# Designing a minibinder against YicN

The target was the uncharacterized *Escherichia coli* protein YicN.

Target sequence: MIWIMLATLAVVFVVGFRVLTSGARKAIRRLSDRLNIDVVPVESMVDQMGKSAGDEFLRYLHRPDESHLQNAAQVLLIWQIVIVDGSEQNLLQWHRILQKARLAAPITDAQVRLALGFLRETEPEMQDINAFQMRYNAFFQPAEGVHWLH

Starting binder sequence: MSLLEILNKAARVAKEVSENEEELSEEEIEEILERAVKIFLEGIEELFEKPSLKEVRIALNAFVLYSMLNGVDAEKVERVVERVLEKYEEEQ

In silico complex, binder last:
Amino acid sequence: MIWIMLATLAVVFVVGFRVLTSGARKAIRRLSDRLNIDVVPVESMVDQMGKSAGDEFLRYLHRPDESHLQNAAQVLLIWQIVIVDGSEQNLLQWHRILQKARLAAPITDAQVRLALGFLRETEPEMQDINAFQMRYNAFFQPAEGVHWLH
Amino acid sequence: MSLLEILNKAARVAKEVSENEEELSEEEIEEILERAVKIFLEGIEELFEKPSLKEVRIALNAFVLYSMLNGVDAEKVERVVERVLEKYEEEQ
């Protein structure tokens, strides 16, 4: 009796967990396949967006059409450069990934320097970046019952 | 309205430039881009309600990068963004 009950509870938990995470996992895999990069880095980058922004990103990415997938990939780069790490190396690495996947227009070294110059001139302190993320996440409440990558 | 939706709304106006570039003067292109930047800022003001100047600059960095990734001339975008930002700062 007890073993049957424990096994039943374990099955219900596993099924419930898979249902709650299957949409996010599928969306992340679609993006990772489209970018031709491993799924673990993509999961990590979405996690770095924070709960509310990450949940919004995954809802947008869940839409099946190519234009949504392309927009999501570009926004992931923008988040990485603007919020997480505004270095030249990070910008060039991400642009190369997107360009190889045919998800970004080609850019010249002059255009890269212009974009980095603007970022550096307006480069916020870590306090300002944290405040921006907190304000953005507090404004958009996550979908109920969805736990994407935590 | 999410940051993704705000960027997309403003980018649609900017993409008119690439679709009609042969028919547009340099001045007309910059006017369309200025309109796109202003639409973006209106969205940011709705999202953040009285955003700080720092928050506006962070958001404009996202707009510049998004425009560049979609093939809009980065030099024109940056020039227009700087002009709009200067006026925005004067109004604060």
């Amino acid at each position: 009796m007890i073993w049957i009950m424990l096994a039943t509870l374990a099955v219900v938990f596993v099924v419930g967990f898979r249902v709650l995470t299957s949409g996010a996992r599928k969306a992340i895999r679609r993006l990772s396949d489209r970018l031709n990069i491993d799924v673990v880095p993509v999961e990590s980058m979405v996690d770095q967006m924070g709960k509310s922004a990450g949940d919004e990103f995954l809802r947008y990415l869940h839409r099946p059409d190519e234009s949504h997938l392309q927009n999501a990939a570009q926004v992931l780069l923008i988040w990485q450069i603007v919020i997480v790490d505004g270095s030249e190396q990070n910008l060039l690495q991400w642009h190369r990934i997107l360009q190889k996947a045919r998800l970004a227009a080609p850019i010249t070294d002059a255009q890269v320097r212009l974009a980095l110059g603007f970022l550096r001139e307006t480069e916020p302190e870590m306090q300002d970046i944290n405040a921006f993320q907190m304000r953005y996440n507090a404004f958009f409440q996550p979908a109920e019952g969805v736990h994407w990558l935590h | 309205m999410s940051l993704l939706e705000i960027l997309n709304k403003a980018a649609r106006v900017a993409k008119e430039v690439s679709e009609n570039e042969e028919e547009l003067s340099e001045e007309e292109i910059e006017e369309i881009l200025e309109r796109a930047v202003k639409i973006f800022l209106e969205g940011i003001e709705e999202l953040f309600e009285k955003p700080s100047l720092k928050e506006v600059r962070i958001a404009l960095n996202a707009f510049v990068l998004y425009s560049m990734l979609n093939g809009v001339d980065a030099e024109k975008v940056e020039r227009v963004v700087e002009r709009v930002l200067e006026k925005y700062e004067e109004e604060q």

All structures and binding outcomes described here were computed, not measured.

## Step 1

Binder mutations S2H, L4Y, N61S and A74H made predicted binding weaker. Originally, binder S2 and N61 hydrogen-bonded to target E56 and T122, respectively, while binder L4 lay against target Y60 and V75. The mutant could not be placed reliably, so its contacts offered no explanation.

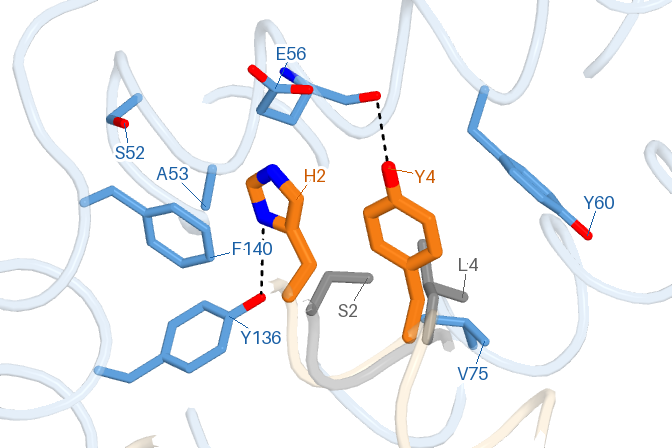
L4Y and S2H near target E56, Y60 and V75, with old side chains gray, new ones orange and target residues blue. Here and below, any dashes link polar atoms that lie close in one sampled model; the description keeps to bonds found in a majority of the models.

## Step 2

With L47I, F48W, Y66M and G71F, predicted binding was weaker. In binder helix 2, position 47 lost its hold on target Y136, F139 and F140. Positions 48 and 66 lost hydrogen bonds to target R135 and N71, respectively. These losses may have outweighed the new contacts of binder loop residue F71 with target A104 and A105.

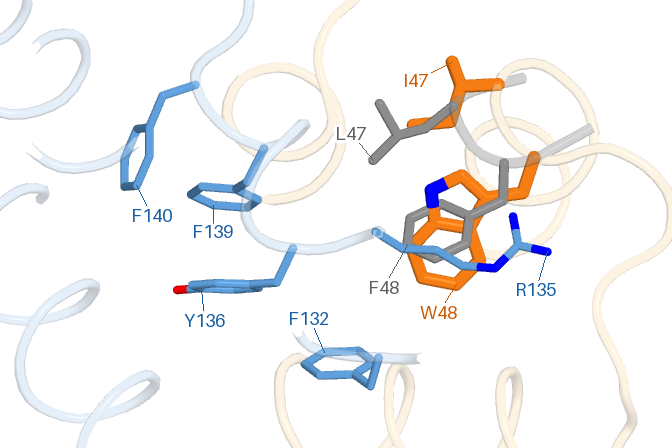
F48W and L47I beside target F132, R135, Y136, F139 and F140.

## Step 3

N61S, A74V and E78R gave far stronger predicted binding and became the running best. In binder helix 4, R78 formed a salt bridge with target E121 and a hydrogen bond to the target L114 backbone. Replacing a negative charge with a positive one near a glutamate plausibly helped, though no mutation was tested alone. Binder V74 added contact with target L114 and A115, while S61 in helix 3 gave up the hydrogen bond to target T122.

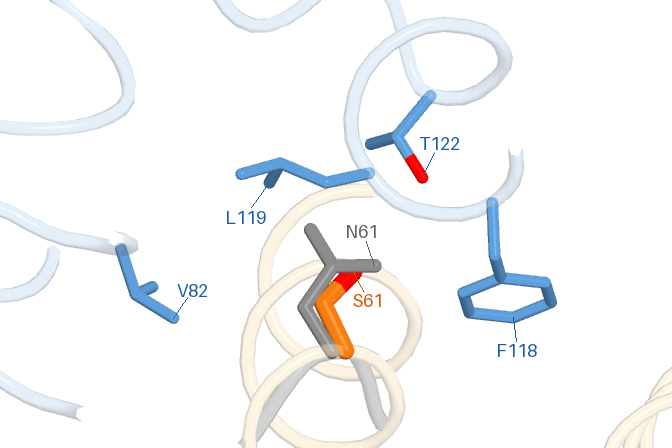
N61S among target F118, L119 and T122.

## Step 4

L4F, R12E, I58L and A62M left predicted binding about the same and were not kept. Binder M62 reached target I78, W79, V82, I83 and F132, a hydrophobic patch that alanine had only grazed. In helix 1, F4 gained target M49 and E56 but lost Y60. The broader contact brought no evident net benefit.

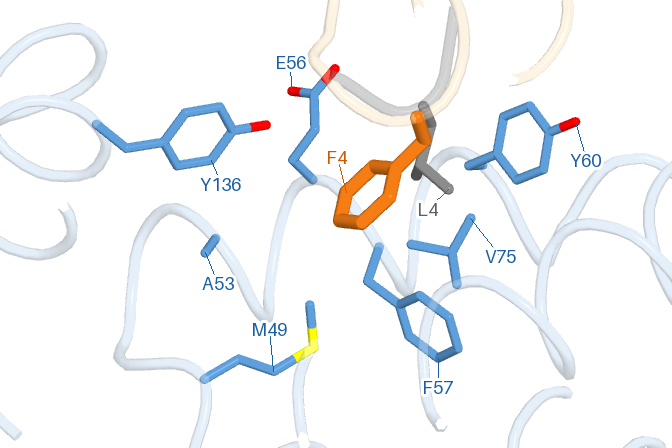
L4F near target M49, E56, F57 and V75.

## Step 5

Predicted binding was slightly weaker after S2D, L3V, L47F and N70Q. Binder D2 replaced a hydrogen bond to target E56 with a potentially repulsive negative charge. The shorter binder V3 lost target W79 and a backbone hydrogen bond to Y136. Either change could have contributed, whereas positions 47 and 70 kept their partners.

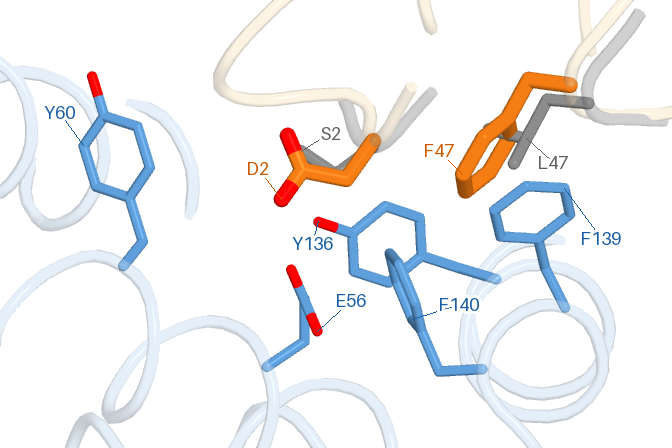
L47F and S2D with target E56, Y136, F139 and F140.

## Step 6

The combination I6V, A59S and R78Y weakened predicted binding. Binder Y78 hydrogen-bonded to target E121, but the salt bridge and the bond to the target L114 backbone disappeared. A neutral ring probably suited this acidic site less well, although binder S59 also loosened contact with target F132.

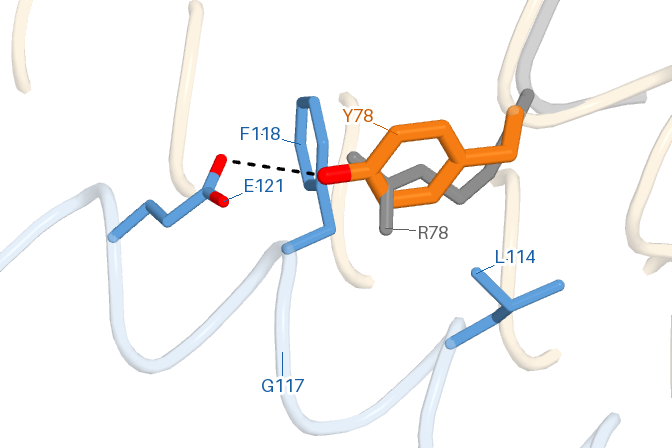
R78Y beside target L114, F118 and E121.

## Step 7

F48V, S52T and I58L produced no clear change in predicted binding, so the running best stood. The smaller binder V48 lost target F132 and Y136 but touched F139. In helix 3, L58 added target T122 and P124, perhaps compensating.

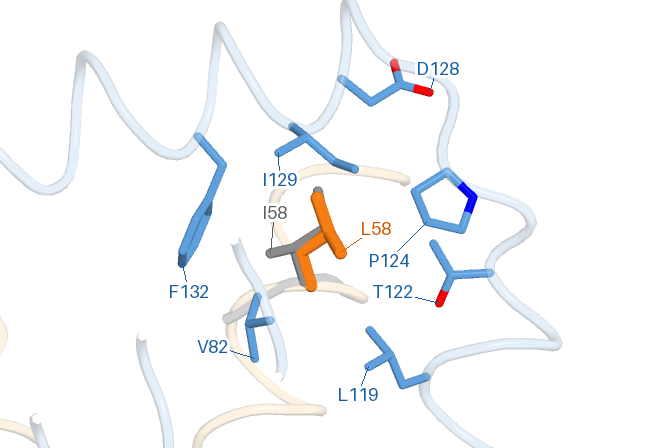
I58L among target T122, P124, D128 and F132.

## Step 8

Predicted binding held steady with L4F, I58L and V64I, which were set aside. Binder F4 and L58 each exchanged some partners, reaching target M49 and V82, respectively. Binder I64 met target A115 and F118 just as valine had. These swaps preserved hydrophobic character, which may explain the tie.

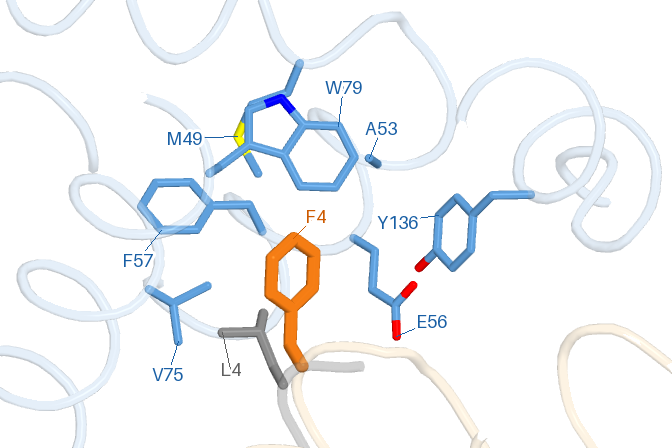
L4F near target M49, A53, E56, F57 and V75.

## Step 9

L4F, A62M, V64I and R79K made predicted binding slightly stronger, and all were carried forward. The flexible binder M62 extended across target I78, V82, I83 and F132, while binder F4 reached target M49 and E56. Binder K79 had no stable partner. Extra hydrophobic burial may have helped, but similar contacts had brought no gain in step 4.

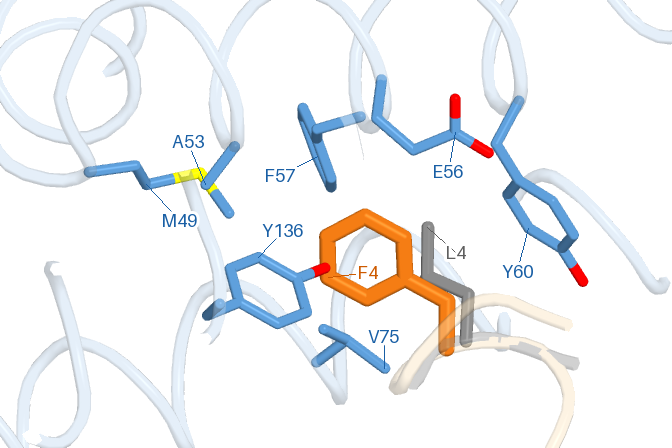
L4F beside target M49, E56, F57 and Y60.

## Step 10

After F48V, V74A and E82D, predicted binding was essentially unchanged, and the running best remained. Binder V48 lost target F132, and binder A74 retained only target Q111. Binder D82 drew back from target F118 but also from the like-charged E121, possibly offsetting the losses. The tie suggested that valine at 74 was not essential to the gain in step 3.

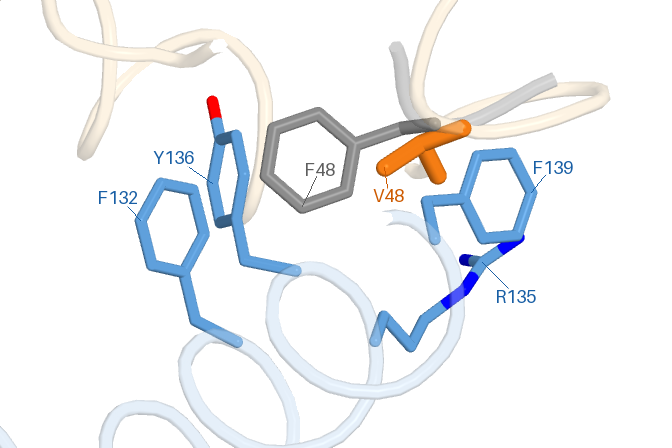
F48V near target F132, R135 and Y136.

## Step 11

A11L, F48V and L53E made little difference to predicted binding and were dropped. Binder positions 11 and 53 had no lasting target contact before or after. Binder V48 traded target F132 for Y136, again suggesting that this position could do without an aromatic ring.

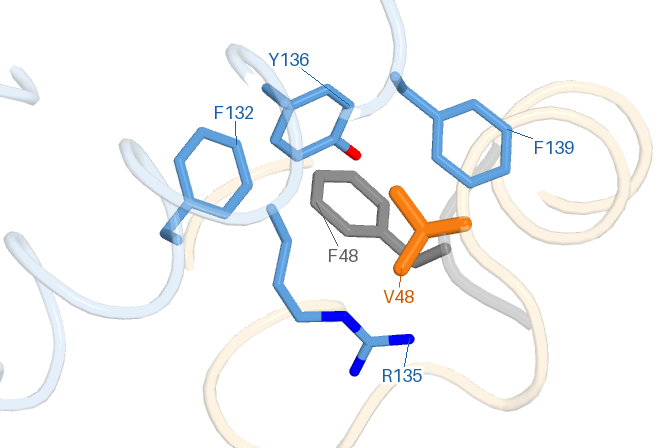
F48V with target F132, R135, Y136 and F139.

## Step 12

Weaker predicted binding followed F48Q, K54Y and M62I. In helix 3, Y54 lost lysine's salt bridge to target D128 and its hydrogen bond to the target E123 backbone. The branched binder I62 no longer reached target V82 or I83, and binder Q48 lost target F132. The missing charge pair was a plausible cause, but was not isolated.

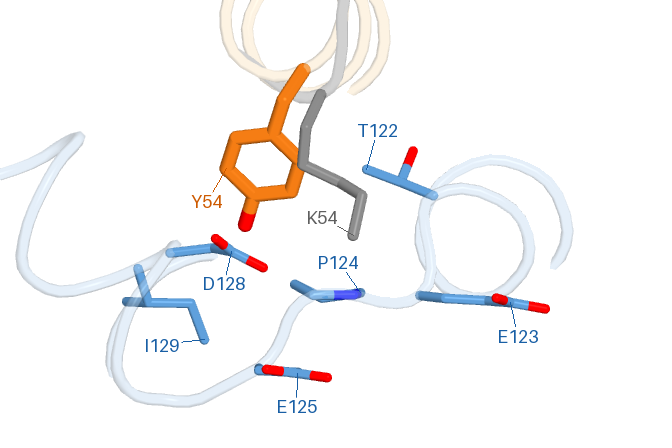
K54Y beside target T122, E123, P124 and D128.

## Step 13

F48V, M68G and R78Y led to weaker predicted binding. Glycine at binder position 68 removed contacts with target L91, I107 and Q111, and it also tends to destabilize helices. Binder Y78 again lacked the salt bridge to target E121. Since F48V had appeared in several ties, the other two mutations were likelier causes.

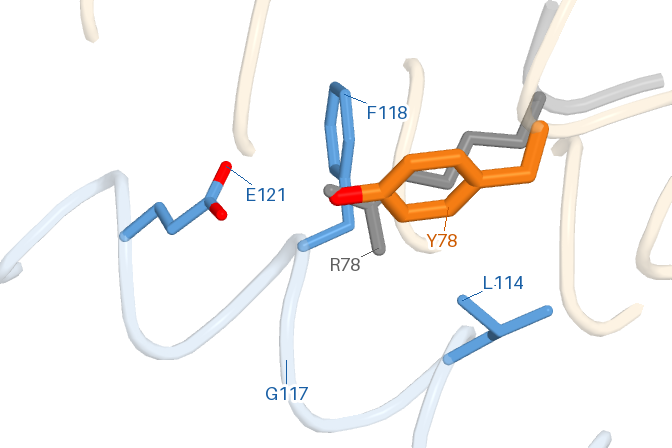
R78Y near target L114, G117, F118 and E121.

## Step 14

With E49S, K50E, I58L and F63Y, predicted binding was slightly stronger, giving a new running best. Binder L58 exchanged target D128 for the nonpolar V82 and P124, a reasonable match for leucine. Binder loop residue S49 kept the backbone hydrogen bond to target R135, binder E50 only brushed that arginine, and binder Y63 made no consistent contact. Because I58L had also appeared in ties, the contacts did not clearly explain the gain.

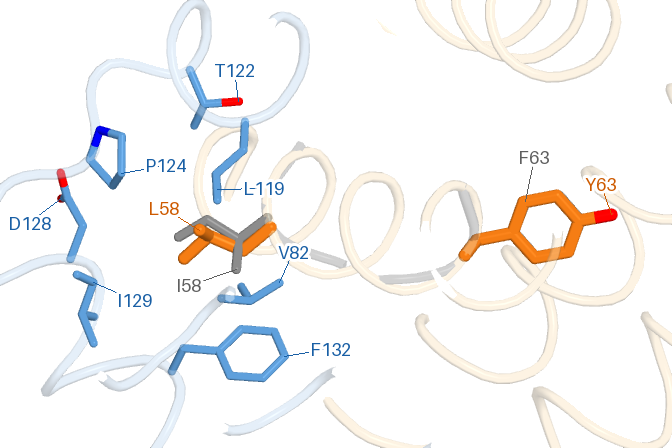
I58L and F63Y, shown with target V82, P124, D128 and F132.

## Step 15

F4L, K54Y and S61F made predicted binding far weaker. Binder Y54 lost the salt bridge to target D128 and hydrogen bonds to the target backbone at T122 and E123. Binder L4 lost target E56 and F57, although leucine had served in earlier running bests. Binder F61 gained target I81, V82 and L116, but its bulk may have disturbed the seating of helix 3.

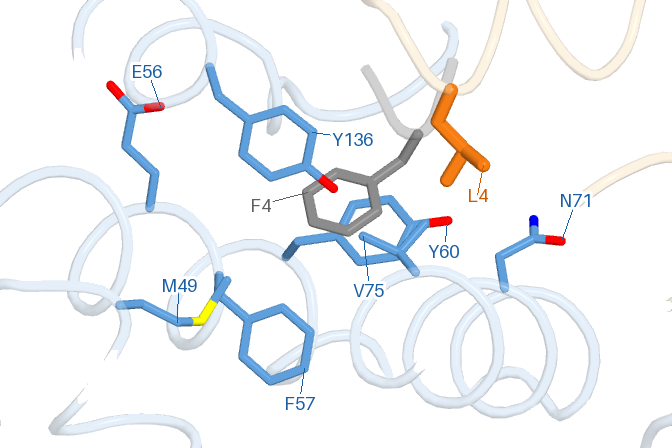
F4L near target E56, F57, Y60, N71 and V75.

## Step 16

A11N, E50K, S61A and M62A left predicted binding roughly level and were not adopted. Binder A61 kept serine's contacts with target F118 and L119, suggesting that a small side chain sufficed. Binder A62 surrendered most of methionine's hydrophobic contacts, while binder K50 gained a backbone hydrogen bond to target R135. Methionine therefore seemed dispensable in this combination.

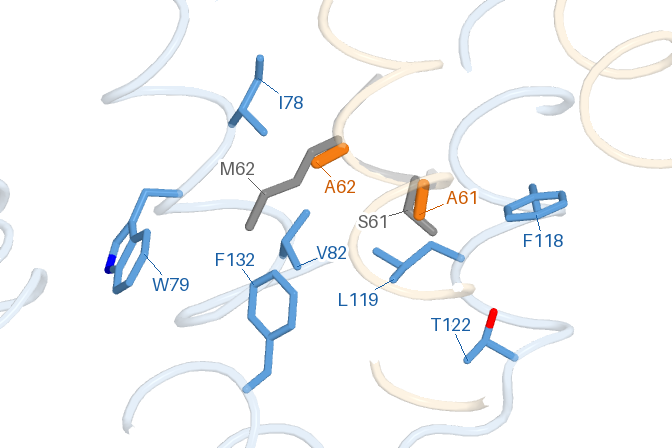
M62A and S61A among target I78, V82, F118, L119 and F132.

## The final design

The overall best came from step 14, with far stronger predicted binding than the start and a confidently modelled interface. It combined N61S, A74V and E78R from step 3; L4F, A62M, V64I and R79K from step 9; and E49S, K50E, I58L and F63Y from step 14.

Final binder sequence: MSLFEILNKAARVAKEVSENEEELSEEEIEEILERAVKIFLEGIEELFSEPSLKEVRLALSMYILYSMLNGVDVEKVRKVVERVLEKYEEEQ

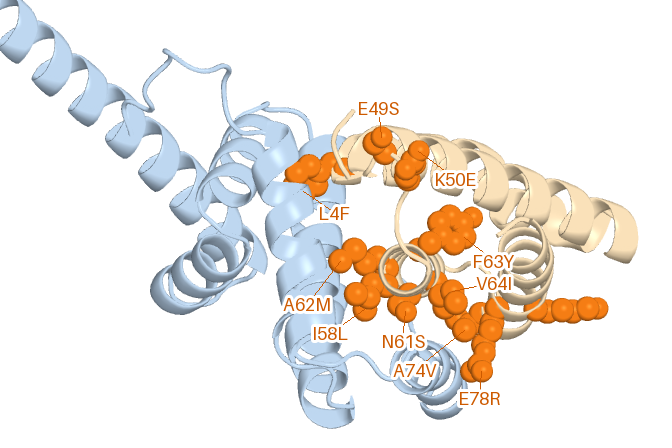
The final complex, with the target pale blue, the binder pale orange and side chains changed from the start as orange spheres.

## What YicN wanted from a binder

The predictions favored a hydrophobic face on helix 3, with binder L58, M62, I64, L65, M68 and L69 covering a target surface that included I78, I107, A115 and F132. Binder L3, F4, L47 and F48 added nonpolar contact with target aromatic rings, and binder Y66 and N70 hydrogen-bonded to target N71 and Q74. Positions 4, 48, 58, 62 and 74 tolerated some nonpolar alternatives.

The favored designs also paired positive side chains with target acids: binder R78 with target E121, and binder K54 with target D128. Position 61 did best when small, as serine or alanine.

The predictions argued against tyrosine at binder 54 or 78, a bulky ring at 61, glycine at 68 and, more tentatively, an acid at 2. Each of these preferences was inferred from mutations made in groups.